# Fitting a nanobody to the strands of a lipocalin

How does a binder grip a surface that mixes greasy, polar and charged side chains? The target, a lipocalin family protein from Epilithonimonas sp., offers strands and loops where aromatic rings lie among serines and charges. A nanobody has to cover the rings without burying polar groups unpaired.

Nothing here has been made or tested: structures and binding outcomes alike are computed.

Target: MKKVLFFLFIVLVSVQCRKDDDKPATVTEPNLQGRWYVVSHSVIDDRTGTPELAETQYTDCEKKTYIEYLDTGKSVSVRYRETFSECILDSEGSSNYTWDKTANTIKHNYTNNSVFEYNIVKLTDKELVTKFYFLSDSGGVFHTVYELKTYKRN

Starting nanobody: QVQLQESGGGLVQAGDSLRLSCAASGRTFGIDIMGWFRQAPGKEREFVAGIRWRSGSPHYADFVKGRFTISRDNVKNTVYLQMNSLKPEDTAVYYCAAQNLIPLPDGIQKNLYWGQGTQVTVSS

Structure prediction before any mutation:
């Protein structure tokens, strides 16, 4: 009887609609500016909240990949990948970016006129987690998923 | 950067047909998928029909099989949804979706765009 009541109480509390965006747990006001290296990513089914890709670490070579947000309003991106057992610089580019602190978004206007925007899920002194939506056809029908991508700065 | 404009929604009777259109404009190079999702009041947005752009391969949700047909016009970057034998349960806002592949410095990136939606209302 006590275990059932405890379980029921926990279920009721968890059903309360808390869409708590992860406001930084710290009292500090972390800044987006700085160099962010990739760490890991996952892909989540937007309908169910369950992973289609469990959190997966980038390789040691890929972890040299970064995006740097400058105080000038520009960003610099550098990608590394492994080719024939060598870790090579694969590409680099820049953007003009806008950080909307109210919407928690970063919008990038790249020099090739591409535009890409993602949401900030978490931003601390050491960690940035971003979210963006795309379509997956896993399971035979198109559905929305989102990638969570984790970055660190030293 | 890709804009989607839906048209063709409206109020119809059960058993009627409607044809929805969605035109993509802007930077449409690299479109990978176009299709339709719908959202009824109080329900989550759900897949209706989609088309792989280069192959033309159509995909349908189970609930619409046999009643709806998706097609495309490659020149106009336009996708169509022919909806036949409409039922009151088909009442929803129908959203066009497009996914393109964009080259970014850190690789080829999928980017998903939505239209504003077009209302379809099917009365008994």
């Amino acid at each position: 009887m006590k275990k059932v009541l405890f379980f029921l109480f926990i279920v009721l509390v968890s059903v309360q609609c808390r869409k708590d965006d992860d406001k930084p747990a710290t009292v500090t006001e972390p800044n987006l500016q700085g160099r962010w290296y990739v760490v890991s990513h996952s892909v989540i089914d937007d309908r169910t909240g369950t992973p289609e890709l469990a959190e997966t670490q980038y390789t040691d070579c890929e972890k040299k990949t970064y995006i740097e947000y400058l105080d000038t309003g520009k960003s610099v991106s550098v990608r590394y990948r492994e080719t024939f057992s060598e870790c090579i610089l694969d590409s680099e580019g820049s953007s003009n970016y806008t950080w909307d602190k109210t919407a928690n978004t970063i919008k990038h206007n790249y020099t090739n006129n591409s535009v890409f925007e993602y949401n900030i899920v978490k931003l601390t002194d050491k960690e940035l987690v971003t979210k963006f939506y795309f379509l997956s056809d896993s399971g035979g029908v198109f559905h929305t998923v989102y990638e969570l991508k984790t970055y660190k700065r030293n | 950067q890709v804009q989607l404009q839906e048209s063709g929604g409206g109020l119809v009777q059960a058993g009627d047909s409607l044809r929805l259109s969605c035109a993509a404009s802007g930077r449409t190079f690299g479109i990978d998928i176009m299709g339709w999702f719908r959202q009824a009041p109080g329900k989550e947005r759900e897949f209706v029909a989609g088309i792989r752009w280069r192959s033309g391969s159509p995909h349908y949700a189970d609930f619409v099989k046999g009643r709806f047909t998706i097609s495309r016009d490659n020149v106009k970057n336009t996708v169509y949804l022919q909806m036949n034998s409409l039922k009151p349960e088909d009442t929803a806002v129908y959203y066009c979706a497009a996914q393109n592949l964009i080259p970014l410095p850190d690789g080829i990136q999928k980017n998903l765009y939505w239209g504003q939606g077009t209302q379809v209302t099917v009365s008994s």

Numbering is sequential along each chain, with no antibody scheme. Each step mutates the incumbent, the best nanobody so far.

## L to I at position 112

Binder L112, in CDR3, rests on target Y133, F134 and L135. Does isoleucine change the hold?

Prediction: Yes, it loosens. The same residues are touched, so branching nearer the backbone may simply fit less well.

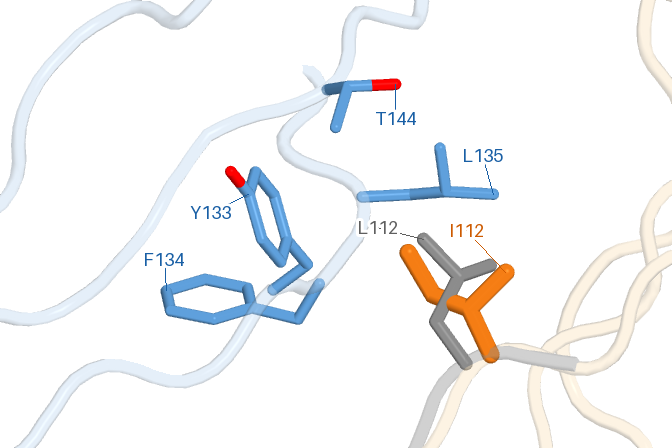
L to I at position 112 beside target Y133, F134 and L135, with the old side chain gray, the new orange and the target blue. Only one of the repeated predictions is pictured each time, with dashes for its possible hydrogen bonds; the text follows the consensus of the predictions, so the two can differ.

## R to F at position 52, K to D at position 110

In CDR2, R52 forms a salt bridge with target D137 and touches F142. In CDR3, K110 lies against target F134. The verdict?

Prediction: Highly detrimental. No reliable pose emerges. Losing the bridge or putting an acid beside a ring could each be responsible.

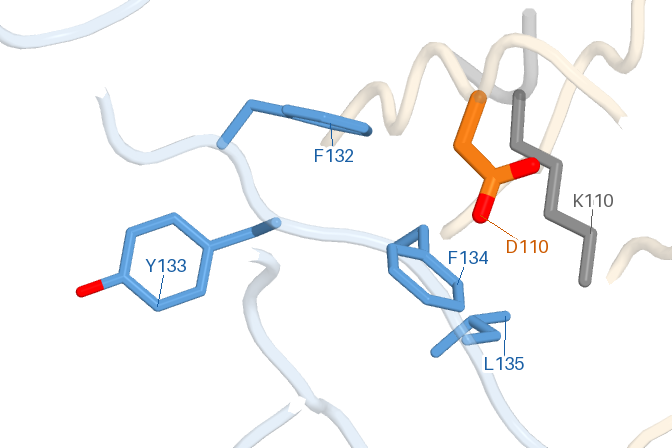
K to D at position 110, laid onto the earlier pose near target F134.

## R to H at position 52, K to R at position 110

These mutations also replace the binder's partners for target D137 and F134. What happens to binding?

Prediction: It likely goes down. Binder R110 still meets F134, while H52 touches D137 and F142 without a salt bridge. That loss is a plausible cause, though packing elsewhere also thins.

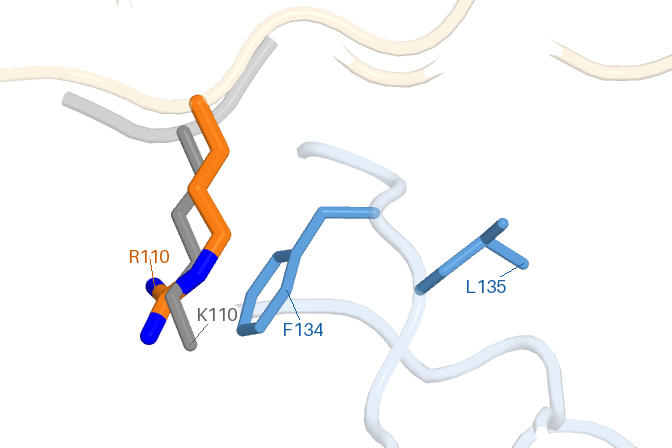
K to R at position 110, near target F134 and L135.

## I to F at position 33, L to F at position 112

I33, in CDR1, touches target L135 and F142, and binder L112 covers target Y133 through L135. Do two rings destabilize the association?

Prediction: Yes, it becomes less stable. F33 keeps its partners, but binder F112 trades target Y133 and F134 for T144. The added bulk may shift the fit.

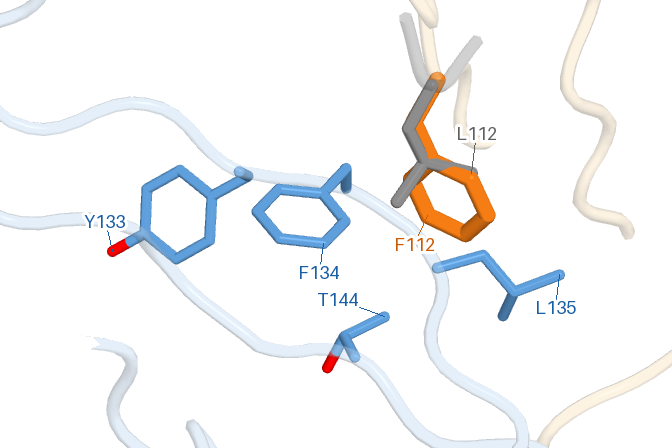
L to F at position 112, near target Y133, F134, L135 and T144.

## P to S at position 105, L to V at position 112

In CDR3, P105 sits against target S77, G93 and Y110, its backbone hydrogen bonding to S91. Binder L112 touches target Y133 through L135. Does this variant bind less well than the incumbent?

Prediction: Yes, far less well. Its placement is uncertain, and the two mutations' effects cannot be separated.

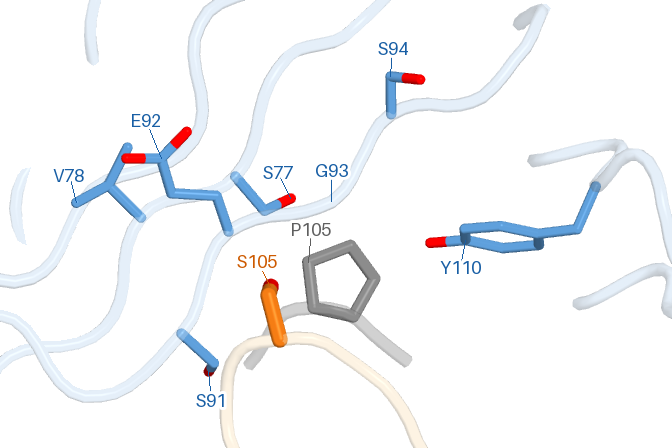
P to S at position 105, near target S77, S91, G93 and Y110.

## G to D at position 50

G50, in CDR2, only grazes target F142. Gain, loss or wash?

Prediction: A large loss. No convincing complex forms. Glycine probably leaves room near the ring that a charged side chain cannot comfortably occupy.

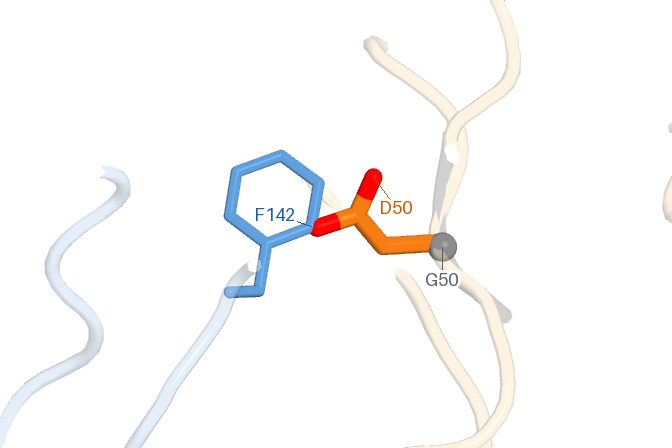
G to D at position 50, laid onto the earlier pose beside target F142.

## Q to R at position 109

Q109, in CDR3, contacts target F116 and F132. Does arginine alter the grip?

Prediction: Yes, it holds better. R109 leaves F132, stays on F116 and hydrogen bonds to target Y118. Its reach probably lets it cover a ring and find a polar partner together. Although binder P105 loses contacts, this becomes the incumbent.

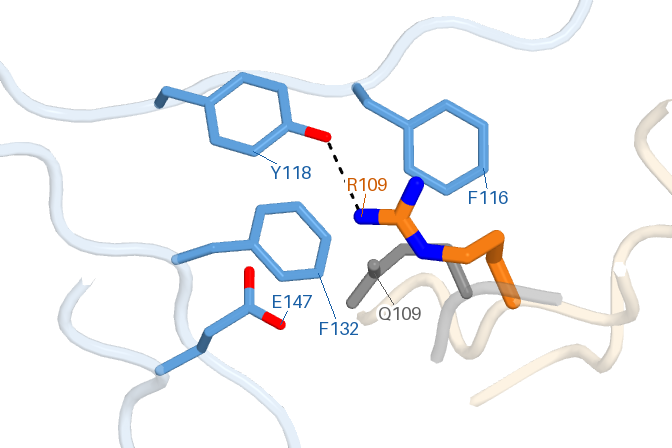
Q to R at position 109, among target F116, Y118, F132 and E147.

## G to E at position 50, P to V at position 103, P to T at position 105

Binder G50 skims target F142, the backbone of binder P103 hydrogen bonds to target N112, and binder P105 now only brushes target S91 and E92. How does the trio fare?

Prediction: Very poorly. There is no trustworthy pose. Another acid at 50 is suspect, but removing two prolines could also slacken CDR3.

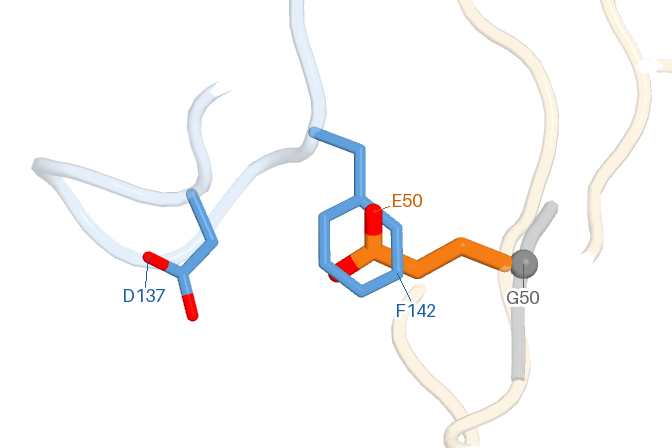
G to E at position 50, laid onto the earlier pose near target D137 and F142.

## R to F at position 52, L to T at position 104, D to E at position 106

R52 pairs with target D137. In CDR3, L104 nestles against target Y110 and F116, while D106 now hardly reaches target R79 and S91. Where does binding go?

Prediction: It likely falls sharply. The binder finds no dependable position, perhaps because a salt bridge and a greasy contact are sacrificed together.

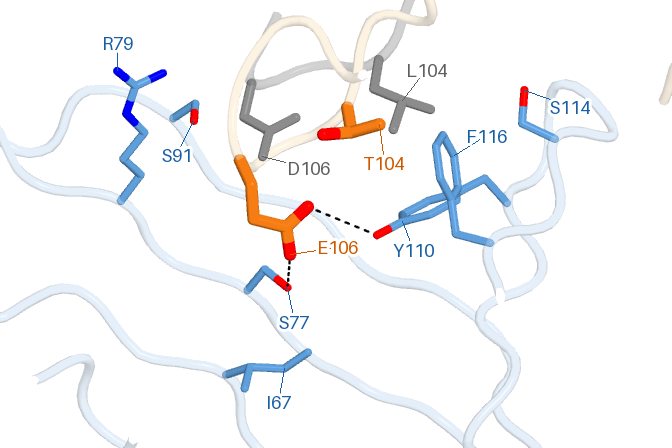
D to E at position 106 and L to T at position 104, near target R79, S91, Y110 and F116.

## R to K at position 52

R52 contacts target D137 and F142. Does lysine make the complex less stable?

Prediction: No, stability is about the same. K52 keeps both the salt bridge and the ring contact, suggesting that a long, positive side chain is what matters. The incumbent retains arginine.

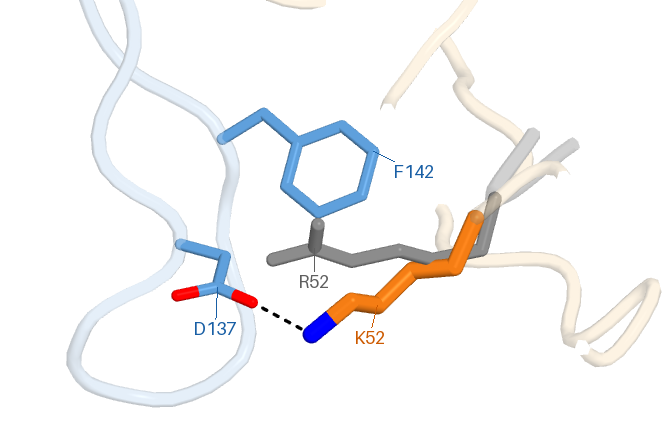
R to K at position 52, with target D137 and F142.

## L to V at position 112

Binder L112 now rests on target F134 and L135. Does valine alone bind less well?

Prediction: Yes, less well. Both contacts survive, but valine, branched near the backbone like isoleucine, may fill the space less snugly.

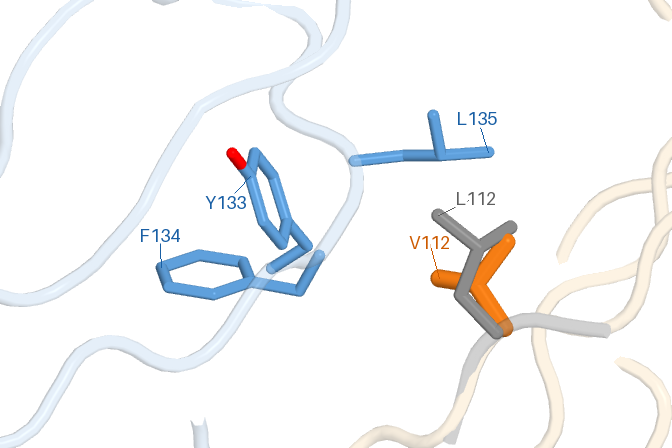
L to V at position 112, beside target Y133, F134 and L135.

## N to V at position 111

N111, in CDR3, hydrogen bonds to the backbone of target V115 and touches F116. Is valine a gain, a loss or a wash?

Prediction: A loss. V111 keeps F116 but cannot make the hydrogen bond, and binder I102 and L104 slip off that ring. Valine apparently offers too little in exchange.

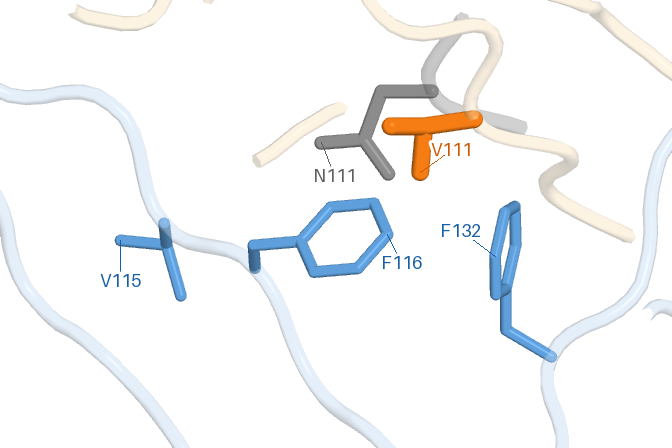
N to V at position 111, near target V115, F116 and F132.

## I to K at position 102, L to D at position 104

Both original CDR3 residues lean on target F116, and L104 also meets target Y110. Does the hold change?

Prediction: Yes, it weakens greatly. No pose is credible, probably because charges are costly to bury against these rings.

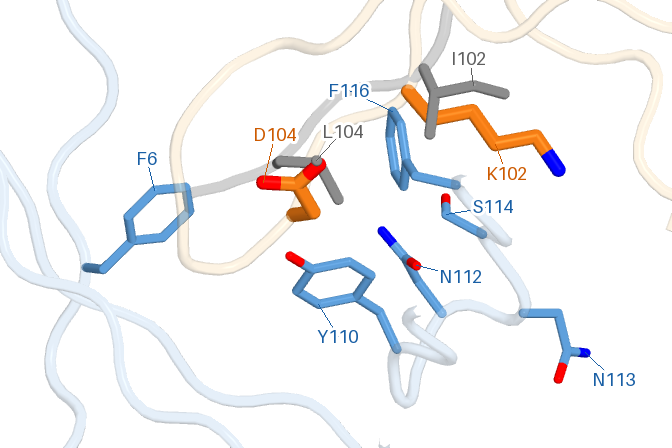
I to K at position 102 and L to D at position 104, near target Y110 and F116.

## R to F at position 52, D to E at position 106, K to P at position 110

On the binder, R52 bridges to target D137, D106 skims target R79 and S91, and K110 touches target F134. What is the verdict?

Prediction: Strongly detrimental. E106 hydrogen bonds to target S77 and binder P110 keeps F134, but F52 meets D137 without pairing its charge. Binder P103 also loses its bond to target N112, possibly because the new proline bends the loop.

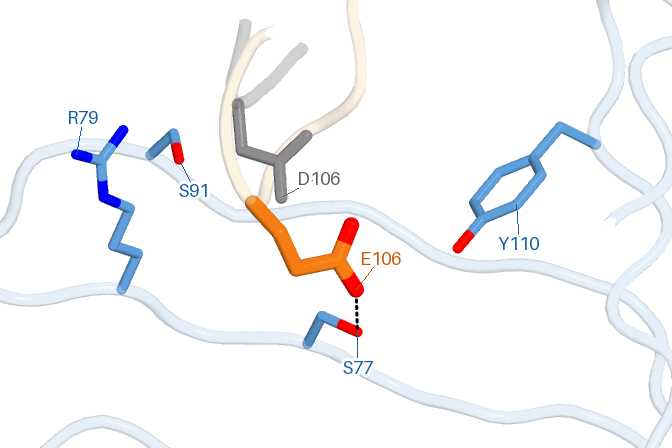
D to E at position 106, near target S77, R79 and S91.

## L to F at position 112

Binder L112 lies on target F134 and L135. What does phenylalanine alone do to binding?

Prediction: It likely drops. The ring keeps both partners and adds target T144, so lost contacts cannot explain this. Leucine's shape may just suit the spot.

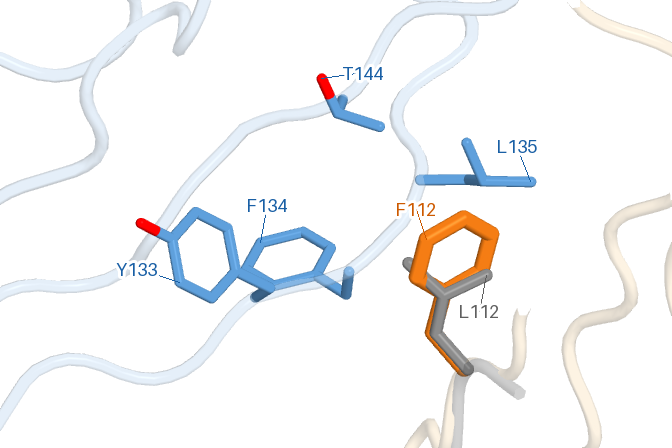
L to F at position 112, against target F134, L135 and T144.

## D to E at position 106, N to L at position 111

Binder D106 is barely in contact with target R79 and S91. Binder N111 bonds to the target's V115 backbone and touches F116. Does the association become less stable?

Prediction: No, it becomes more stable. E106 stays peripheral, while L111 gives up the hydrogen bond and spans target F116 and F132. Reaching a second ring, which valine does not, may repay that loss, though neither mutation is isolated. Both enter the incumbent.

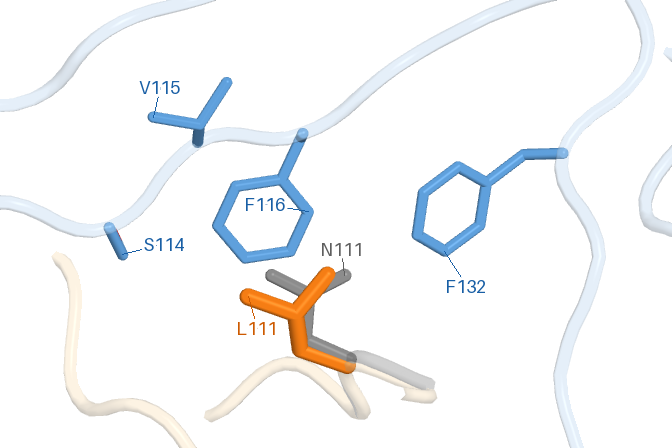
N to L at position 111, near target V115, F116 and F132.

## I to V at position 102, P to A at position 105, E to H at position 106

Binder I102 touches target F116. Binder P105 and E106 hover near target S91 and its neighbors. Is binding weaker than the incumbent's?

Prediction: No, it is stronger. V102 keeps F116 and A105 remains marginal. H106 settles against target S77, V78, R79, S91 and E92, hydrogen bonding to S77, S91 and, through its backbone, R79. A ring that both packs and bonds suits this polar patch, though the credit may be shared. All three carry forward.

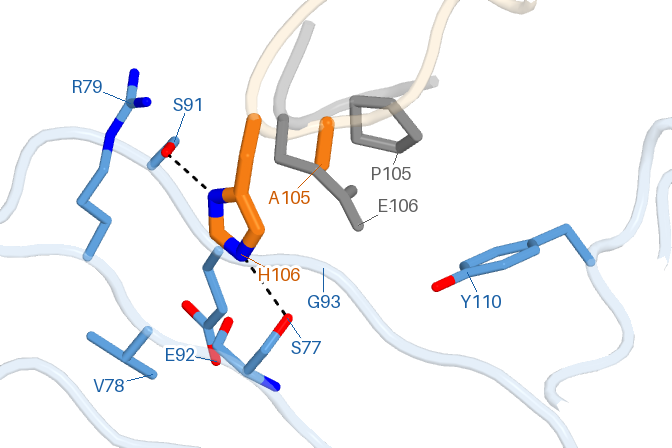
E to H at position 106 and P to A at position 105, beside target S77, R79, S91 and E92.

## L to S at position 104

Binder L104 sits against target Y110 and F116. Does serine gain, lose or break even?

Prediction: It loses. S104 makes no lasting contact, probably being too small and polar for these rings. Binder H106 also loses its bond to the target's S77 backbone, and R109 loses a salt bridge that the incumbent makes with target E147.

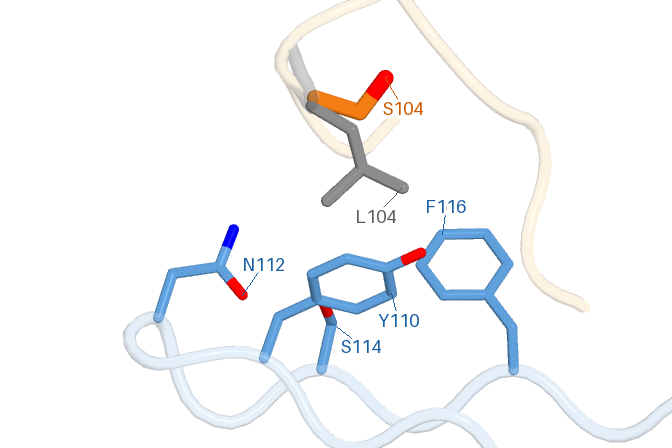
L to S at position 104, near target Y110 and F116.

## The resulting nanobody

The best design overall carries V102, A105, H106, R109 and L111, all in CDR3. It is predicted to bind far better than the start, with a confidently modelled interface.

Final nanobody: QVQLQESGGGLVQAGDSLRLSCAASGRTFGIDIMGWFRQAPGKEREFVAGIRWRSGSPHYADFVKGRFTISRDNVKNTVYLQMNSLKPEDTAVYYCAAQNLVPLAHGIRKLLYWGQGTQVTVSS

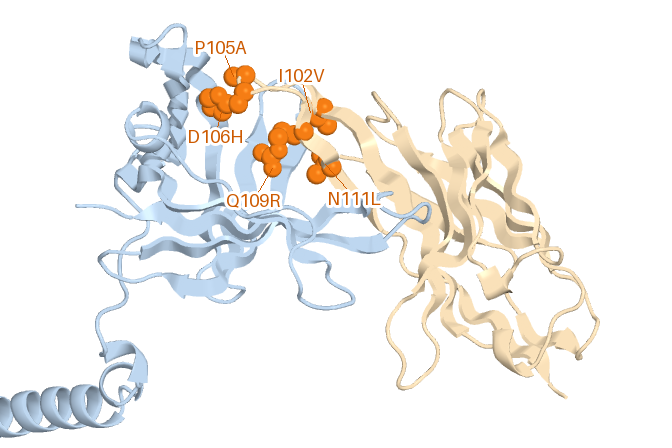
The final complex, target pale blue and binder pale orange, with side chains that differ from the start as orange spheres.

## What this target wants

The predictions favor greasy side chains over the target's rings: binder L104 on Y110 and F116, L111 across F116 and F132, and binder L112 on F134 and L135. Binder F37 and F47, never varied here, extend that cover to target H143, V141 and F142.

At the polar patches, they favor arginine or lysine at binder 52 for target D137, and arginine at 109 for target Y118 and E147. Histidine at 106 fits around target S77 and S91, although it, like L111, arrives alongside other mutations.

They disfavor acids in place of binder G50, polar replacements at 104, valine at 111, and isoleucine, valine or phenylalanine at 112. Every variant lacking a firm positive charge at 52 is also predicted to bind worse, though each carries other changes too.